# A nanobody against (S)-2-haloacid dehalogenase 4A

A tryptophan sits on a strand near the C-terminus of (S)-2-haloacid dehalogenase 4A from Pseudomonadota, between an acidic loop and a short helix. This patch is the target site for a nanobody. All structures and outcomes here are inferred by computation, and none has been observed experimentally.

Target sequence: MAEPRLAPAGSVAGQRGGLARLKAGHIIATLSNGNTSLLLNMAKYAGLPWDAILGAEAAQAYKPMPQAYLRTAELLDLPPERICLVAAHNGDLAAARRCGFKTAFITRPREFGPNQQTDLLAEQDWDWVARDLVELAGILGC

Starting nanobody: EVQLVESGGGLVQAGGSLRLSCVASGITISSHQMAWYRQPPGNERDWVATIKGDRTAYADSVKGRFTVSRDNAKNTLYLQMNSLEPEDTATYYCWDYNKEIWGQGTLVTVSS

Structure prediction before any mutation:
């Protein structure tokens, strides 16, 4: 069974730093097909400052089903256009965009070679592209 | 073959200005998200500025002093650098997010 794609867009320290900066201006939450307990334990172990651990169990639907995104928007009490999916996979971004989410593509994982299996390039004109979360925070003014 | 070629670097005194160019060949960059990065001696590459369409964003350390722009007719990305400081000394690279390619870099040295 494939693990959830919470793999950092860089080192764990870089991921934590990027998330901390994004949190200053945004609500930050996971949206993963992985188990909630796994995501929570990983967040606690790595010191990741998520505001919420959301995903397939909370939405009762797996990505890329529309319910995974739309139910998450309902749980956050936000319209989809006020939510940005940050992901390293074009398929996730495409599905979220179809539901009205903004999109940010993270490219850094490909620089670490064999751990990246797909999604070497942006396949659509995503709202933003960044190499890692620290850069994304800068691009978003955080 | 797709290439990005930076130019315009050199030695400049603190307080001075330089304009860097990044000429793209083998691709059209008018619709691409592009960026400038810099690598100070002995350090990692740092993000400087990004442009996509008419939207721009800047690292805090350069905001108000640097301006990124694009000339689509010349397929060229620019970085106007004003009020240069010694800490701006670095090799400057352009980056194409859509193709994920770097230029070869142009060295900027700011002397005090």
């Amino acid at each position: 069974m494939a693990e959830p794609r919470l793999a950092p867009a860089g080192s764990v320290a870089g991921q934590r730093g990027g998330l901390a900066r994004l949190k200053a201006g945004h609500i930050i939450a996971t949206l993963s097909n992985g188990n909630t307990s796994l995501l929570l334990n990983m967040a606690k172990y790595a010191g990741l400052p998520w505001d919420a651990i959301l995903g397939a169990e909370a939405a009762q639907a797996y990505k890329p089903m529309p319910q995974a995104y739309l139910r998450t928007a309902e749980l956050l009490d936000l319209p989809p256009e006020r939510i940005c999916l940050v992901a390293a996979h074009n398929g996730d971004l495409a599905a979220a965009r179809r539901c009205g989410f903004k999109t940010a593509f993270i490219t850094r994982p490909r620089e670490f070679g064999p751990n990246q299996q797909t999604d070497l390039l942006a396949e659509q004109d995503w709202d933003w592209v960044a190499r890692d979360l620290v850069e994304l925070a800068g691009i978003l003014g955080c | 073959e797709v290439q990005l070629v930076e130019s315009g670097g050199g030695l400049v005194q603190a307080g001075g200005s330089l304009r860097l160019s990044c000429v793209a060949s083998g691709i059209t960059i008018s619709s691409h998200q592009m960026a400038w990065y810099r690598q100070p001696p002995g350090n990692e590459r740092d993000w400087v500025a990004t442009i996509k369409g008419d939207r721009t964003a800047y690292a805090d350390s350069v905001k108000g002093r640097f301006t990124v722009s694009r000339d689509n007719a010349k397929n060229t990305l620019y970085l106007q650098m004003n009020s240069l400081e010694p800490e701006d000394t670095a090799t400057y690279y352009c980056w194409d997010y859509n193709k994920e390619i770097w230029g070869q870099g142009t060295l900027v040295t700011v002397s005090s």

Numbering is sequential along each chain. Substitutions are always in the binder, and each design is built on the running best and compared with it.

## CDR2 and the helix end

What does R55Y do in CDR2, given that the starting design has no reliable pose from which to read the arginine's contacts?

Prediction: The modelled interface improves greatly, and this design becomes the running best. Y55 rests against target W128 and hydrogen-bonds to the backbone of target I139. A rigid ring with a polar tip probably suits this meeting of aromatic surface and helix end.

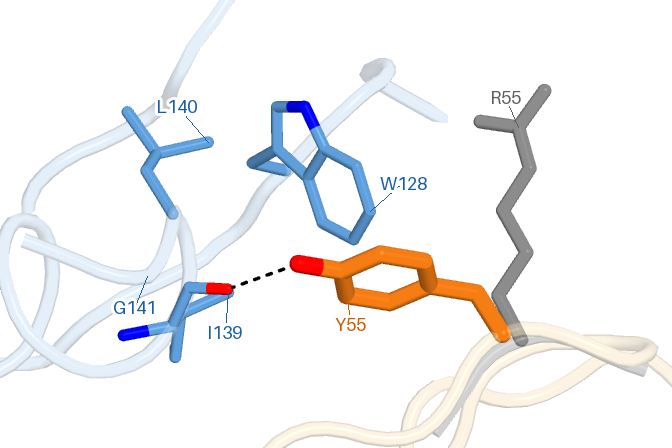
R55Y beside target W128, I139, L140 and G141, with the old side chain gray, the new one orange and target residues blue. Only one of the repeated predictions is pictured each time, with dashes for its possible hydrogen bonds; the description keeps to bonds found in a majority of the models.

## CDR3 and the target loop

Binder E100 lies against target T107 and L121. What follows from shortening it with E100D?

Prediction: The design ranks lower. D100 keeps L121 but leaves T107. Binder R45 and N98 gain hydrogen bonds to target R131 and D125, while binder Y97 and W102 lose packing on target E135 and R131. Those losses may outweigh the gains.

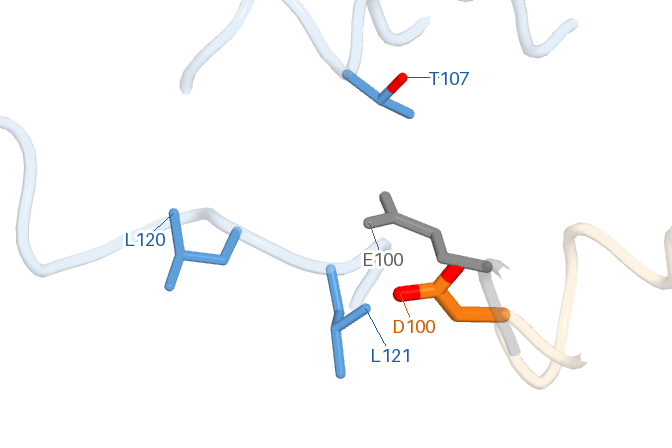
E100D with target T107, L120 and L121.

And if E100Y puts a ring where the glutamate meets target T107 and L121?

Prediction: The ranking is about level, so E100 stays. Y100 keeps both contacts, adds packing on target A122 and hydrogen-bonds to its backbone. Binder W102 loses target R131, which perhaps cancels the benefit.

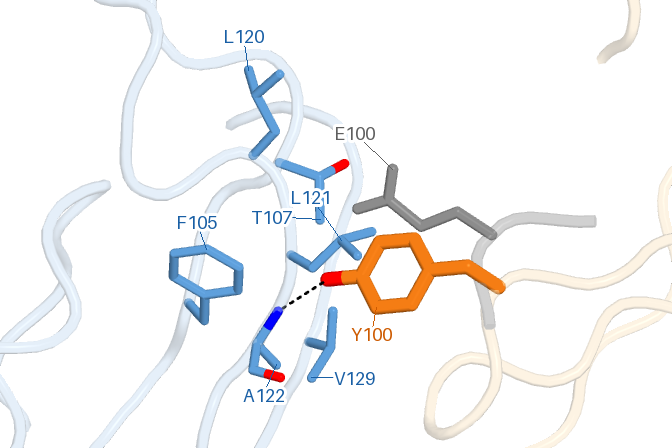
E100Y among target F105, T107, L120, L121, A122 and V129.

## The strand and its flanks

Binder K52, in CDR2, forms a salt bridge with target D125 and hydrogen-bonds to the backbone of W126 and D127. How does K52R fare?

Prediction: It ranks far lower, with no dependable pose. Positive charge alone seems insufficient: lysine's compact ammonium group may fit among these oxygens where arginine's broad, flat tip cannot.

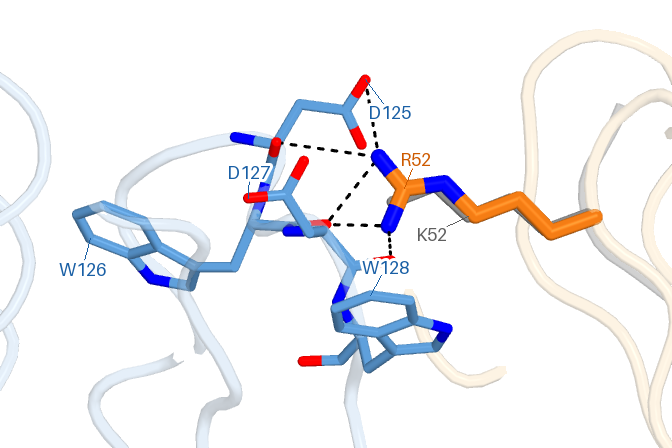
K52R near target D125, W126, D127 and W128.

In CDR1, Q33 touches target V129 and hydrogen-bonds to its backbone. What is the effect of the similarly shaped Q33E?

Prediction: The predicted effect is strongly negative, and the binder cannot be placed with confidence. Glutamate lacks the amide's hydrogen-bond donor and brings negative charge near target D127, and either could be responsible.

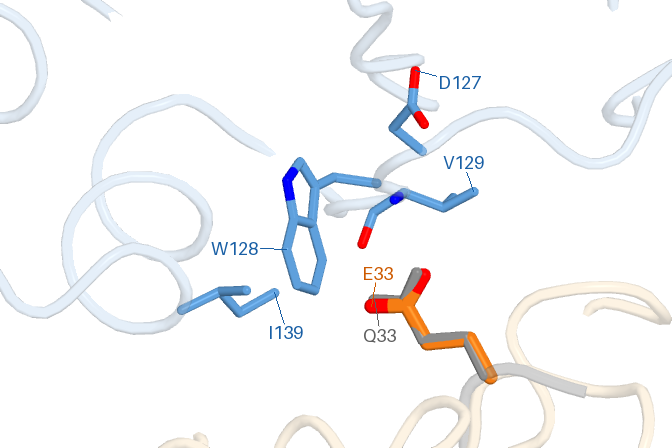
Q33E laid onto the earlier design's pose, with target D127, W128, V129 and I139.

What about Q33M, which sets a nonpolar side chain where glutamine packs and bonds with target V129?

Prediction: This also ranks far lower and leaves the pose uncertain. Methionine adds no charge but, like glutamate, cannot donate a hydrogen bond, suggesting that the amide is what matters.

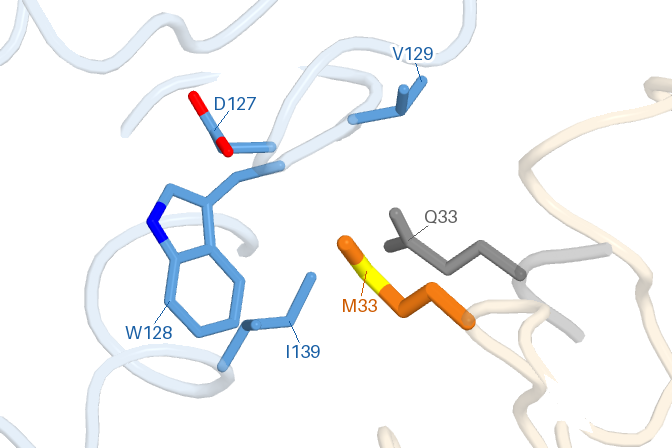
Q33M beside target D127, W128, V129 and I139.

Y97, in CDR3, covers target V129, A130 and E135 and hydrogen-bonds to E135. What happens when Y97F removes its hydroxyl?

Prediction: The modelled interface deteriorates sharply, and no trustworthy pose remains. Since the ring is preserved, the missing bond to E135 is the likely cause.

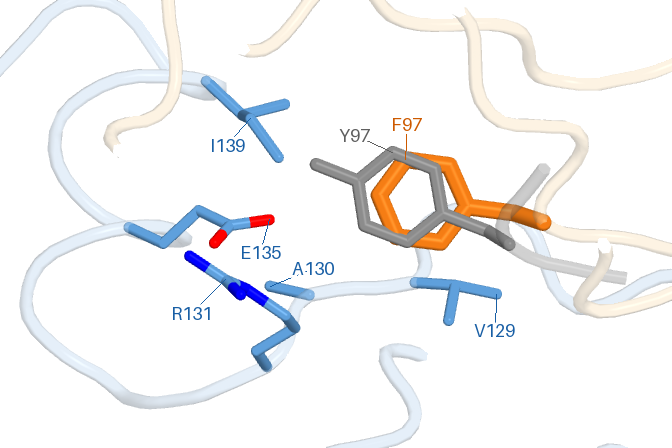
Y97F with target V129, A130, R131, E135 and I139.

## Position 55

Binder Y55 leans on target W128 and bonds to the I139 backbone. How does the small, polar replacement Y55N compare?

Prediction: It ranks far lower and has no settled pose. Asparagine can form hydrogen bonds, but probably lacks the reach and surface to serve both partners.

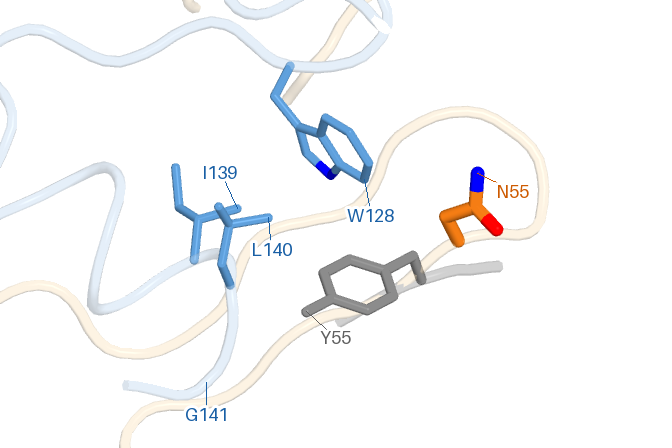
Y55N near target W128, I139, L140 and G141.

What does Y55W do, offering target W128 and I139 a larger ring than the tyrosine they contact?

Prediction: The predicted effect is heavily negative, with the binder's placement unresolved. Tryptophan's bulk may not fit, and its donor sits in a different place from tyrosine's.

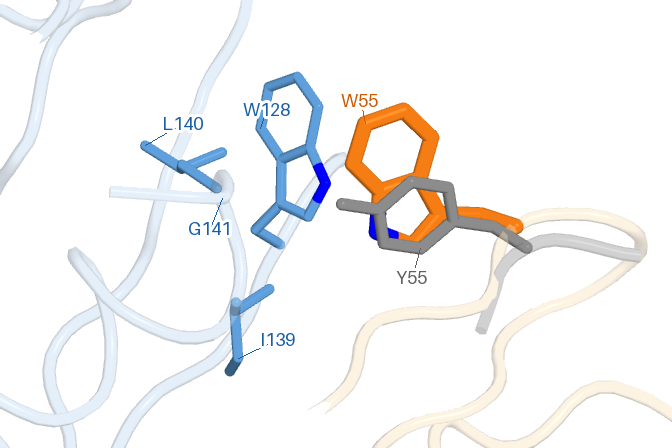
Y55W alongside target W128, I139, L140 and G141.

Y55F keeps the ring that meets target W128 and drops the hydroxyl. Where does it rank?

Prediction: Far lower, again without a reliable pose. This closest comparison suggests that the hydrogen bond to the I139 backbone is central to tyrosine's advantage.

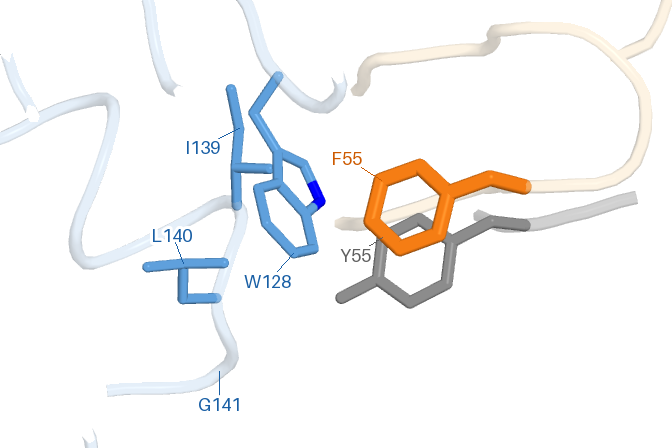
Y55F beside target W128, I139, L140 and G141.

## Across CDR2 and CDR3

K99, in CDR3, makes no lasting contact with the target. What comes of K99W?

Prediction: The design ranks lower, and Y55 remains the only substitution carried forward. W99 finds no stable partner either, so contacts do not explain the result. An exposed hydrophobic ring or a changed loop shape might.

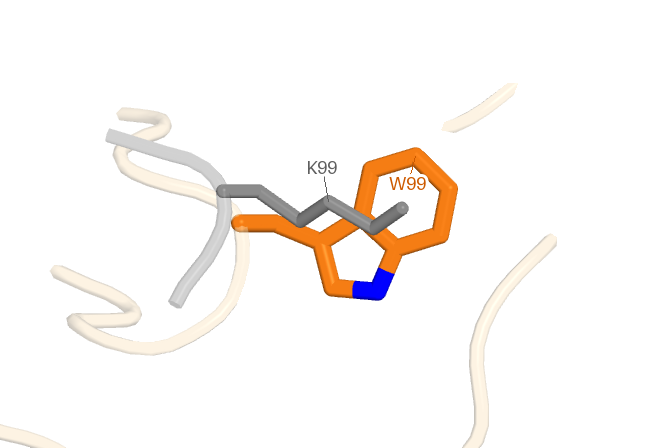
K99W, with no target residue close enough to be drawn.

Binder T50 in CDR2 touches target I139, and N98 in CDR3 grazes target D125. What do T50M and N98Q do together?

Prediction: The modelled interface improves, and both join the running best. M50 spans target W128 and I139, Q98 brushes L121 and D125, and binder Y37 loses its packing on target E135. Methionine plausibly fills more of the hydrophobic patch, but neither substitution is tested alone, so the credit cannot be assigned.

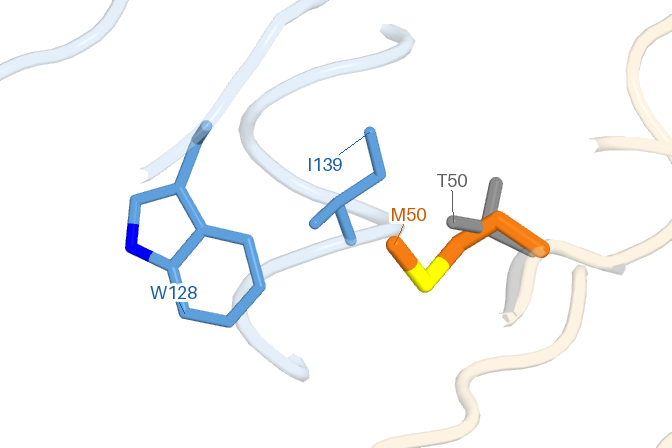
T50M with target W128 and I139.

On this background, E100 still lies against target T107 and L121. What does trimming it with E100A bring?

Prediction: The design ranks higher and becomes the running best. A100 only skims L121, so contacts do not account for the gain. With aspartate lower and tyrosine level on the earlier background, this position may benefit from being both small and uncharged near the target's acidic loop.

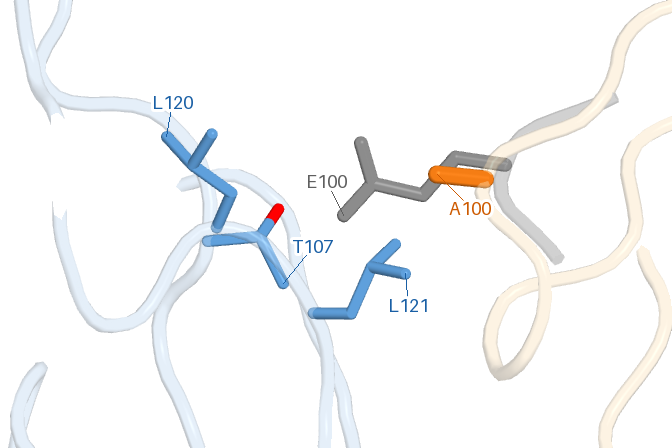
E100A near target T107, L120 and L121.

Binder Y55 now packs against both target W128 and I139, still bonding to the latter's backbone. How does Y55N fare in this setting?

Prediction: The modelled interface deteriorates severely. N55 holds no consistent target contact, suggesting that the other substitutions cannot stand in for tyrosine's ring and reach.

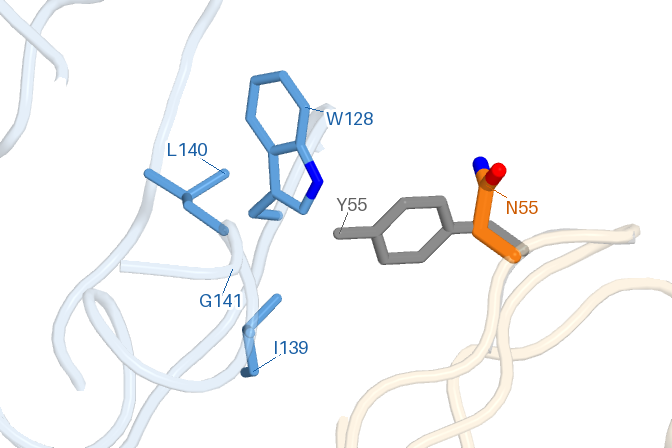
Y55N with target W128, I139, L140 and G141.

What if Y97W enlarges the ring that covers target V129, A130 and E135 and bonds to E135?

Prediction: The predicted effect is strongly negative, and Y97 stays. W97 keeps V129 and A130 and reaches T107 and R131, but loses E135 entirely. Binder R45 gains a backbone hydrogen bond to target R131, and binder D60 a salt bridge with target R21. As with phenylalanine, losing the E135 bond seems decisive.

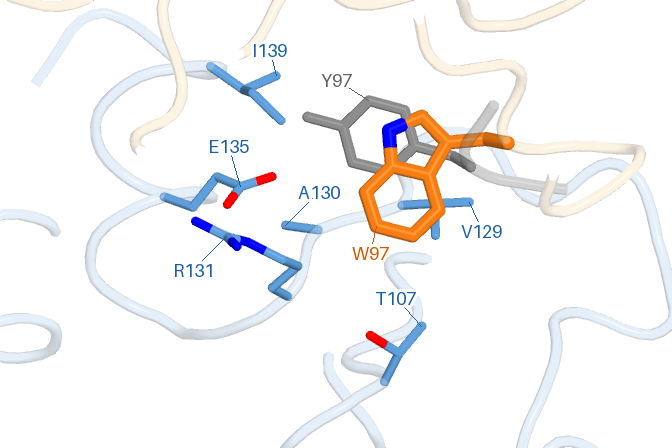
Y97W among target T107, V129, A130, R131, E135 and I139.

## What the target wants

The best design carries T50M, R55Y, N98Q and E100A. It ranks far higher than the start, though its predicted interface is only moderately confident.

Final nanobody: EVQLVESGGGLVQAGGSLRLSCVASGITISSHQMAWYRQPPGNERDWVAMIKGDYTAYADSVKGRFTVSRDNAKNTLYLQMNSLEPEDTATYYCWDYQKAIWGQGTLVTVSS

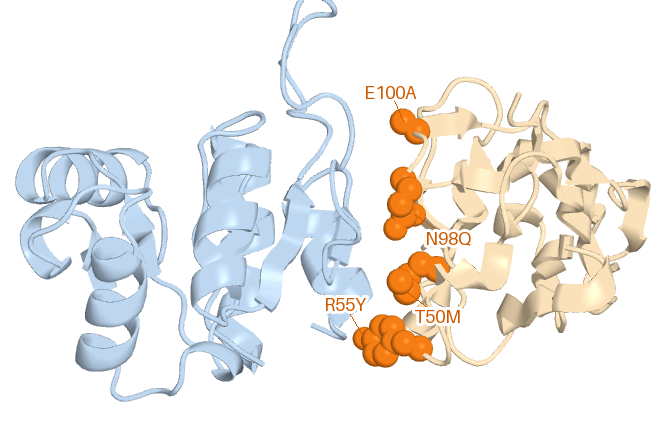
The final complex, with the target pale blue, the binder pale orange and side chains that differ from the start as orange spheres.

The predictions favor precisely placed hydrogen-bond donors around a hydrophobic patch. On the binder, that means tyrosine at 55 for target W128 and the I139 backbone, tyrosine at 97 for E135, glutamine at 33 for the V129 backbone, and lysine at 52 for D125 and the neighbouring backbone.

Binder M50, favored together with Q98, covers target W128 and I139. Binder W47 and A57 also meet I139, Y37 and W102 rest on R131, and Y37 bonds to E135, though these positions are not varied.

At the edge, the predictions favor alanine over an acid at binder position 100 and disfavor tryptophan at 99. Above all, they argue against replacing Q33, K52, Y55 or Y97, even with a close chemical relative.